Q: How does a small protein grip a surface where exposed hydrophobic side chains lie among acidic ones? That is the problem at this site on a nucleotidyltransferase family protein from Propionibacteriaceae.

The target sequence is: MDATLLADIDRRAAIEATSRSSVIRAALQAYLAGAPRGVLKISADSLRRIAEIGDRYGLASLEVFGSVAAGTATPASDVDLLYELRPGRRLGWEIEDLTAELAEVFGRPVDLVARTALHPRLKDAVLNQAQAIYAT

The starting minibinder, of 80 residues, is: SELERAYEEIVEELERDGFEDSEDAYLYFFALYRLARRTKDRRLRRDYLRRFRRAFSNYKGIPPRARKRFLQRMRAIEAQ

The predicted pose of the binder on its target:
């Protein structure tokens, strides 16, 4: 693999807040799936990894919304996630570590939105389409 | 899109009202990063990056690991 390609992959990974291996994995998964499908399915293995992460960070729930939930996601689409914490749990800047771990699972950028901080202008768009992927 | 418009409004609110805690700071920096990453308008991207850099240099509460990630993100966007 030439150095220019690796540099481009690394640049993509940095922009998307993920790793080189995650970018490569996502690209291979899209290629092996054939022509673009428009919908990214969450595998059983990914759900197990998400559950382990959710337990470690003290999440009460994690839901997908946006294009992934609506079935219009492309391989380039962000994964929009709505989270809620268990009573008494606070993340502070740990939210960055959580985001990075989830991006590894999805192989693409993840946007985390706190359910308790959901901006009123986002409420209808988010809550009508949210689908649980982790809950305690 | 509705999400990008909502993030623009959140950024404006936080610039107007300031940060009450680290969660506000995270939201502000992440919103600007997302807006800069997704816009097709080069002038708007530069404006988001400028606002990010100004606030980021003035805010001292960011842990080293998070600071490194944001700096890497900003450099990658600027190289586009």
């Amino acid at each position: 693999m030439d150095a220019t390609l690796l540099a481009d992959i690394d640049r993509r990974a940095a922009i998307e807040a993920t790793s080189r291996s995650s970018v490569i994995r996502a690209a291979l998964q899209a290629y092996l799936a054939g022509a673009p499908r428009g919908v990214l399915k969450i595998s059983a293995d990914s759900l197990r990894r998400i559950a382990e992460i959710g337990d470690r960070y003290g999440l009460a729930s994690l839901e997908v919304f946006g294009s992934v939930a609506a079935g219009t996601a492309t391989p380039a689409s962000d994964v929009d996630l709505l989270y809620e914490l268990r009573p008494g749990r606070r993340l502070g800047w740990e939210i960055e570590d959580l985001t990075a771990e989830l991006a590894e699972v999805f192989g693409r950028p993840v946007d985390l939105v706190a359910r308790t901080a959901l901006h009123p202008r986002l409420k209808d768009a988010v809550l009508n389409q949210a689908q649980a992927i982790y809950a305690t | 899109s509705e999400l990008e418009r909502a993030y623009e409004e959140i950024v404006e609110e936080l610039e107007r009202d300031g940060f009450e805690d680290s969660e506000d700071a995270y939201l502000y920096f992440f919103a600007l990063y997302r807006l800069a990453r997704r816009t097709k308008d080069r002038r708007l991207r530069r404006d988001y990056l400028r606002r990010f850099r100004r606030a980021f240099s003035n805010y001292k509460g960011i842990p080293p690991r998070a600071r490194k990630r944001f700096l890497q993100r900003m450099r990658a966007i600027e190289a586009q």

A: It has to cover nonpolar surface while leaving charged groups either solvated or paired. Initially, binder helix 1 lies against target F65 and L122, helices 2 and 4 surround target W93, and several arginines pair with target carboxylates. Every structure here, and every gain, loss or neutral effect, is a computational estimate rather than a measurement.

Q: Taking residues as the binder's unless marked as the target's, what do E2I, P63A and A76L do together?

A: Predicted affinity falls. E2 in helix 1 only grazes target L122, while loop residue P63 rests on target W93 and A76 in helix 4 meets target I15. The variant cannot be placed reliably, so weaker packing around the tryptophan is only a possible cause.

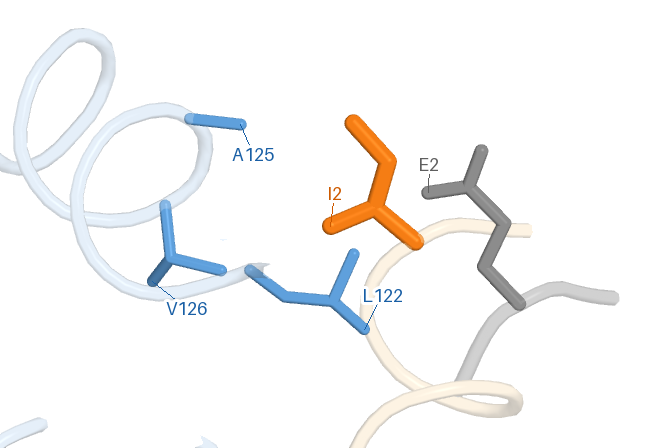
E2I is shown near target L122, A125 and V126, with the old side chain gray, the new one orange and target residues blue. These views use one predicted model apiece and draw its polar contacts as dashes; some don't hold up in repeat predictions, and the text doesn't count them.

Q: What about E9D with R34H?

A: This variant is inferior to the start by the score. E9 forms a salt bridge with target R121, and R34 in helix 2 pairs with target D80 and D111. The new arrangement is uncertain, but both replacements are shorter and histidine is mostly uncharged, which could weaken those pairings.

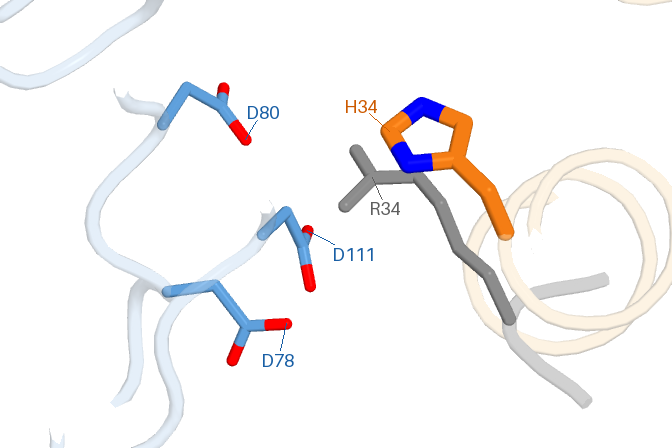
R34H is shown with target D78, D80 and D111.

Q: And two arginine-to-lysine replacements, R38K and R73K?

A: They are predicted to be neutral, and the starting design stays. In helix 4, K73 preserves the salt bridge to target E96, while position 38 in helix 2 loses a marginal contact with target D78. The binder shifts, adding helix 1 contacts with target R121 and L122 for no net gain.

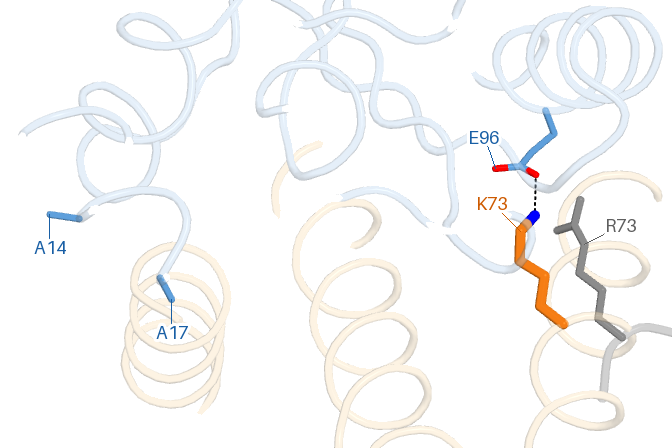
R73K is shown with target A14, A17 and E96.

Q: How does Y26F with R73W fare?

A: The pair is predicted to be deleterious. Y26 in helix 2 lies against target W93, I95 and E96, and phenylalanine removes its hydroxyl. Tryptophan at 73 removes a charge that pairs with target E96. Either loss could matter, and there is no dependable model of the complex to separate them.

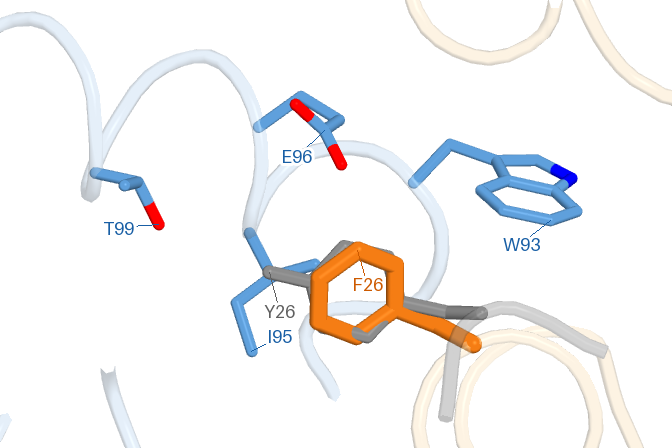
Y26F is shown among target W93, I95, E96 and T99.

Q: What happens with E2L, S22A and Y26W?

A: Predicted affinity rises sharply, making this the best design so far. L2 now rests against target R121. In helix 2, A22 settles onto target G92 and W93, which serine only brushes. W26 keeps the tyrosine's packing partners and adds a hydrogen bond to target E96.

Nearby, E23 gains a hydrogen bond to the backbone of target G92, though L3 leaves target F65. The indole's broad face and NH donor plausibly suit this partly nonpolar, partly acidic patch, but the gain belongs to the three replacements jointly.

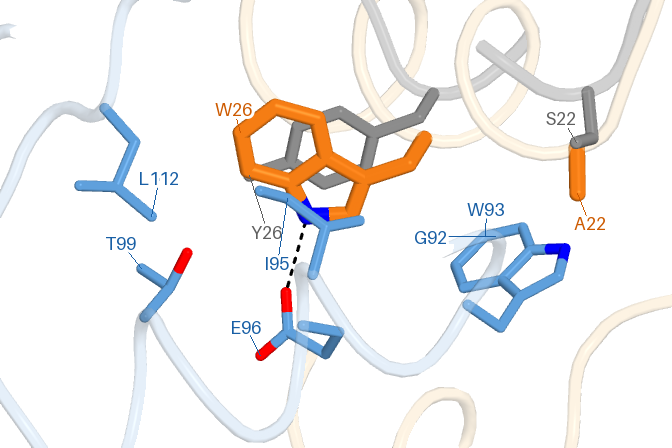
Y26W and S22A are shown with target G92, W93, I95 and E96.

Q: Building on that, what do R37A, G61M and R73A do?

A: They are predicted to be strongly deleterious. The alanines remove salt bridges from R37 in helix 2 to target D78 and from R73 to target E96. G61 sits in a loop at the edge of target W93, where methionine might crowd or restrict the backbone. No trustworthy placement emerges to confirm either explanation.

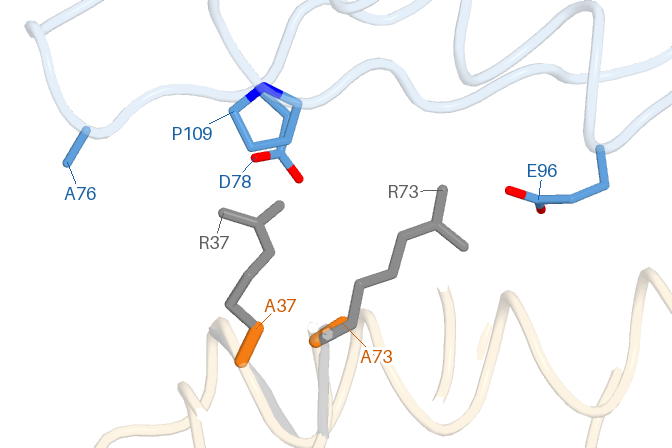
R37A and R73A, laid onto the earlier design's pose, are shown with target D78, E96 and P109.

Q: How about E9A with F29M?

A: The variant is superior by the score and is carried forward. A9 still touches target H119 but gives up a hydrogen bond to it and the salt bridge to target R121. M29 in helix 2 has less contact with target W93 than phenylalanine does.

Those losses do not explain the improvement. A resettling of helix 1 might, since L2 moves from target R121 to target A125, and L3 reaches target D80 and D111.

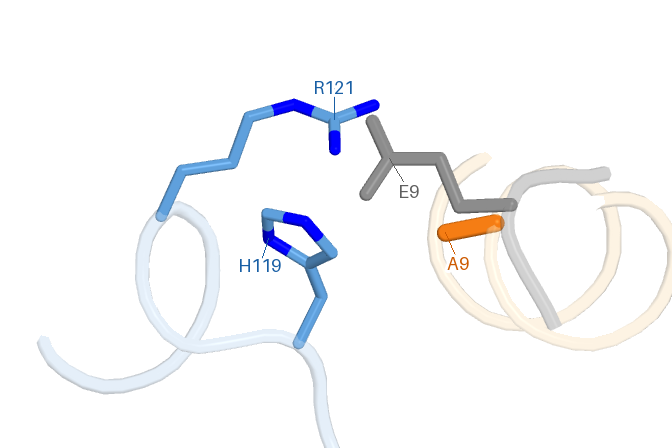
E9A is shown with target H119 and R121, with the old binder laid onto the new pose.

Q: What follows from L3R, E23D and L27K?

A: Predicted affinity falls steeply. In helix 1, R3 trades packing against target D80 and D111 for a salt bridge to the former. In helix 2, D23 bonds to the backbone of target G92, replacing glutamate's hydrogen bond to target Y83 and contact with target I95. K27 finds no lasting partner. Y7 also loses its hydrogen bond to the backbone of target L112, so the new pairings apparently do not repay the disruption.

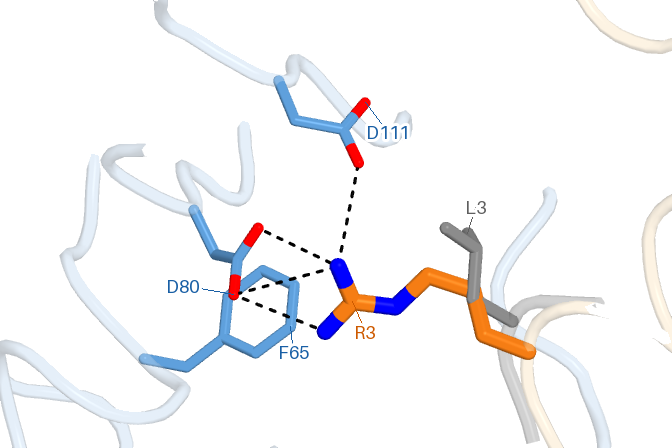
L3R is shown with target F65, D80 and D111, with the old binder laid onto the new pose.

Q: And L2E with D47S?

A: That variant is far inferior by the score, and its position on the target is unresolved. In the best design so far, L2 nestles against target F65, A125 and V126, where a carboxylate would probably shed water without compensation. D47 in helix 3 has no regular target contact, though replacing it could affect the fold.

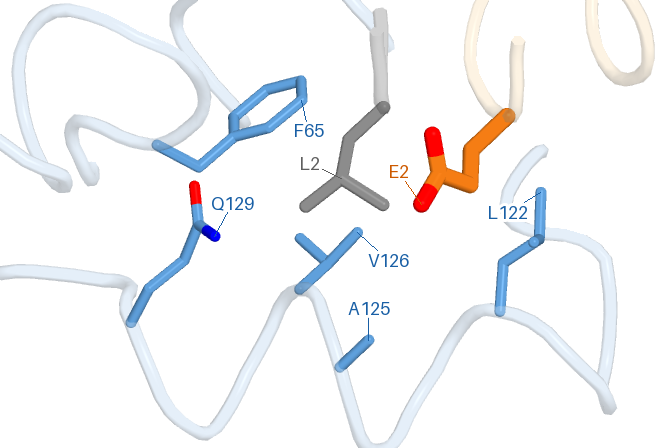
L2E is shown with target F65, L122, A125 and V126.

Q: What if L2E comes with F30A and R38E instead?

A: Predicted affinity again falls a long way, with no reliable bound arrangement. Besides losing the leucine, the variant removes a helix 2 ring that lies against target D111. It also reverses the charge of R38, which by now pairs with target D78 and D111, so repulsion may contribute.

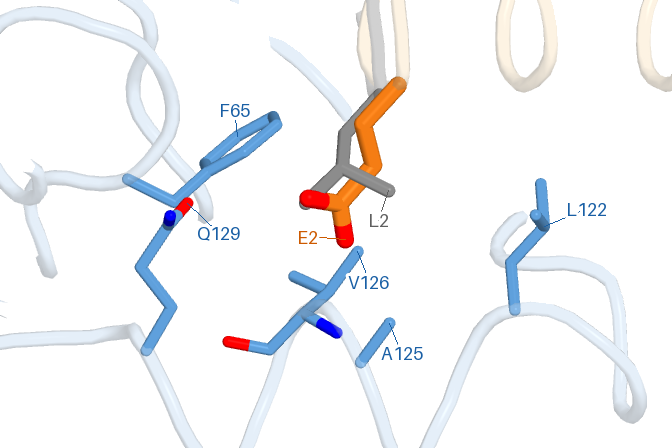
L2E, laid onto the earlier design's pose, is shown with target F65, A125 and V126.

Q: What do three arginines, W26R, F30R and L44R, bring?

A: The combination is predicted to be highly deleterious. R26 contacts target G92 and W93 but loses the tryptophan's hold on target I95 and E96. R30 leaves target D111 to pair with target E96 and bond to the backbone of target L112. Position 44 in helix 3 remains off the interface. The binder shifts and Y7 loses contacts, suggesting that the added salt bridges come at the expense of fit.

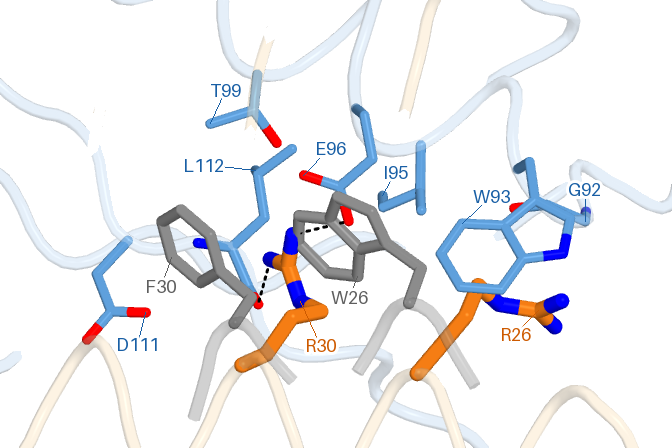
W26R and F30R are shown with target G92, W93, E96, D111 and L112.

Q: How do L2E, D21S and W26H compare?

A: They are much inferior to the best design so far by the score. H26 retains the tryptophan's partners, including the hydrogen bond to target E96, and loop position 21 stays out of contact. E2, however, loses the leucine's hydrophobic patch, and the binder moves. Every variant containing L2E fares badly, which implicates it without isolating it.

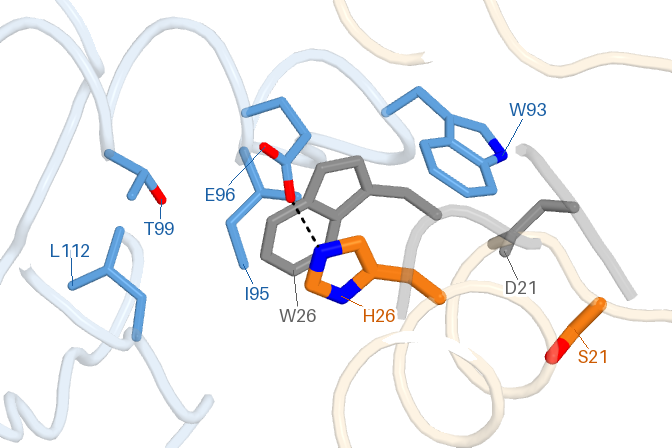
W26H and D21S are shown with target W93, I95 and E96.

Q: What is the effect of A9E, R34K and A66V?

A: Predicted affinity rises greatly, and all three are kept. Restoring E9 recovers the salt bridge to target R121, and K34 maintains arginine's pairing with target D78 and D111. In helix 4, the larger V66 reaches target E96 as well as target W93.

E23 gains a hydrogen bond to the backbone of target L91, and the G61 backbone gains one to target W93, although F70 draws away from that ring. Better filling and the restored charge pair may both help, but their shares are unknown.

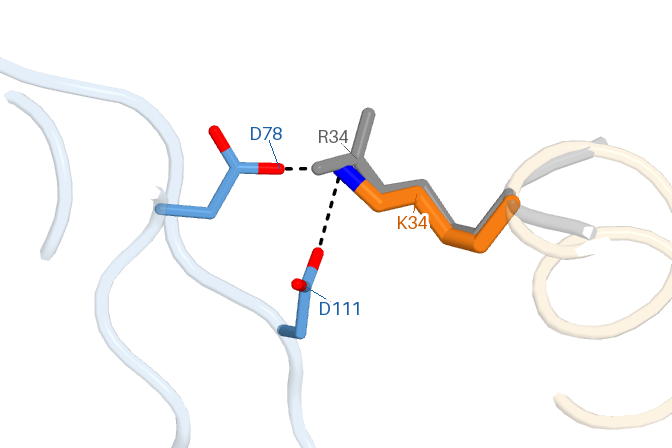
R34K is shown with target D78 and D111.

Q: What about I62L and P63M in the loop?

A: These are predicted to be severely deleterious. Both original residues lie against target W93, and the variant has no well-defined placement. Proline and branched isoleucine restrict the backbone, so they may hold the loop in a shape that fits the indole.

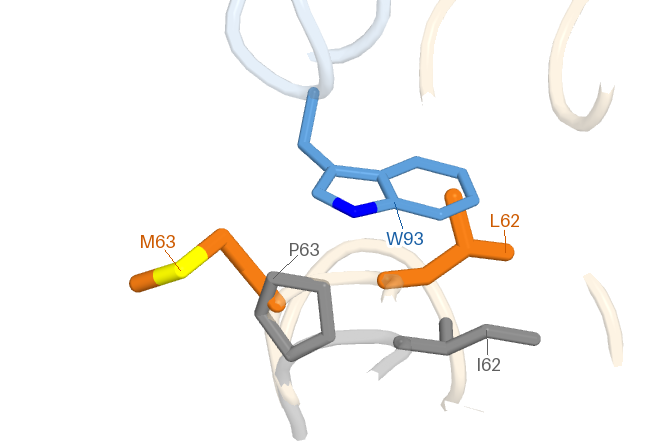
P63M and I62L, laid onto the earlier design's pose, are shown with target W93.

Q: And E9K, E23R and F70T?

A: Predicted affinity falls heavily, and the modelled complex is too uncertain to read. K9 would put a positive charge near target R121. R23 would probably disrupt glutamate's hydrogen bonds to target Y83 and the backbone of target L91. F70 in helix 4 only skims the target, but might support the binder's own core.

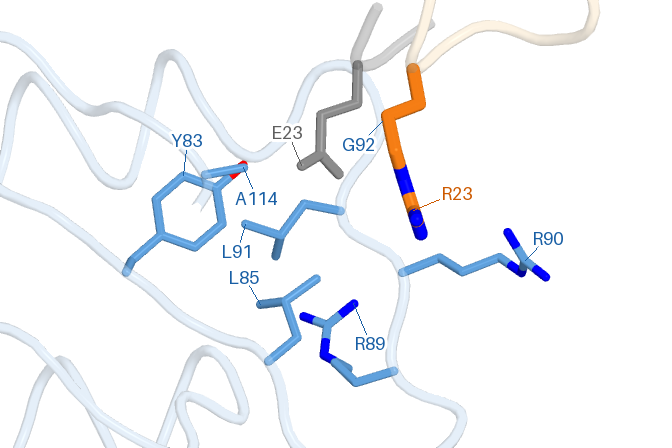
E23R is shown with target Y83, R89, R90 and L91.

Q: How does L27A with F30E turn out?

A: By the score, it is far inferior. Both original side chains touch the target only lightly. A27 loses that contact, while E30 brings a negative charge close to target E96. The hydrogen bonds from E23 to target Y83 and from Y7 to target L112 also disappear. Repulsion at a lightly engaged position may therefore disturb contacts elsewhere.

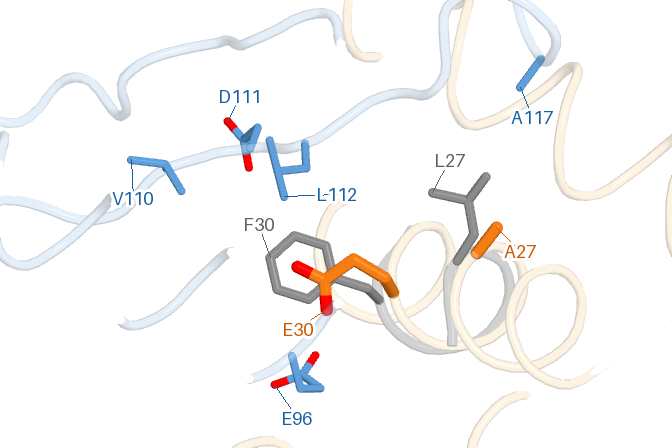
F30E and L27A are shown with target E96, V110, D111, L112 and A117.

Q: What comes of L3I, A22F and W26R?

A: There is a large fall in predicted affinity. I3 loses leucine's contacts with target F65, D80 and D111, perhaps because it branches differently. F22 keeps alanine's partners and adds target I95, while E23 loses that same contact, possibly through crowding. R26 forms a salt bridge with target E96 but no longer covers target W93.

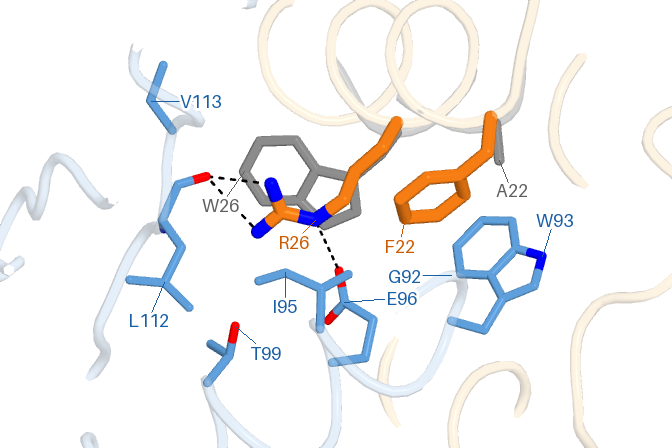
W26R and A22F are shown with target G92, W93, I95 and E96, with the old binder laid onto the new pose.

Q: Which design is best overall?

A: The one carrying E2L, S22A, Y26W, F29M, R34K and A66V, with position 9 returned to glutamate. It is far superior to the start by the score, and its interface is predicted with confidence.

Its sequence is: SLLERAYEEIVEELERDGFEDAEDAWLYMFALYKLARRTKDRRLRRDYLRRFRRAFSNYKGIPPRVRKRFLQRMRAIEAQ

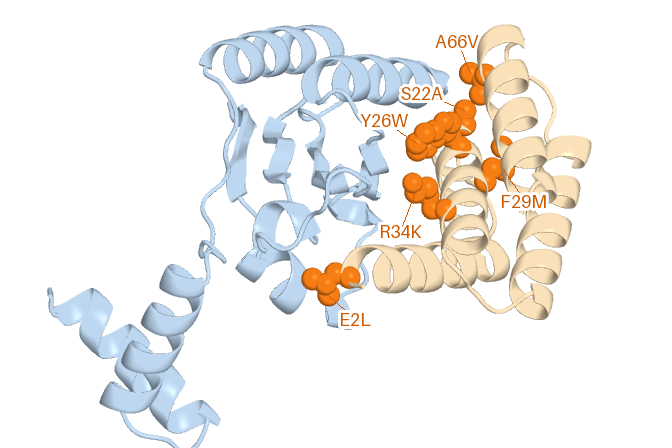
The whole final complex is shown with the target pale blue, the binder pale orange and side chains that differ from the start as orange spheres.

Q: So what does this target want from a binder?

A: The predictions favor two nonpolar anchors, although grouped replacements leave individual contributions uncertain. One surrounds target W93, with a small A22, a broad aromatic W26 that also hydrogen-bonds to target E96, nonpolar M29 and V66, and an intact loop of G61, I62 and P63. The other sets leucines 2 and 3 against target F65, with L2 extending to target A125 and V126.

Around these, they favor matched polar groups. K34 and R38 face the target's aspartates, R65 meets target D97, and R69 and R73 meet target E96, with lysine apparently tolerated at 73. E9 pairs with target R121, while E23 and Y7 make hydrogen bonds to the target backbone.

They disfavor variants that put acids at 2, 30 or 38, put arginine at 3, 23 or 26, strip the positive charges from 34, 37 or 73, or alter the loop. A new salt bridge is not expected to help if it costs the packing at either anchor.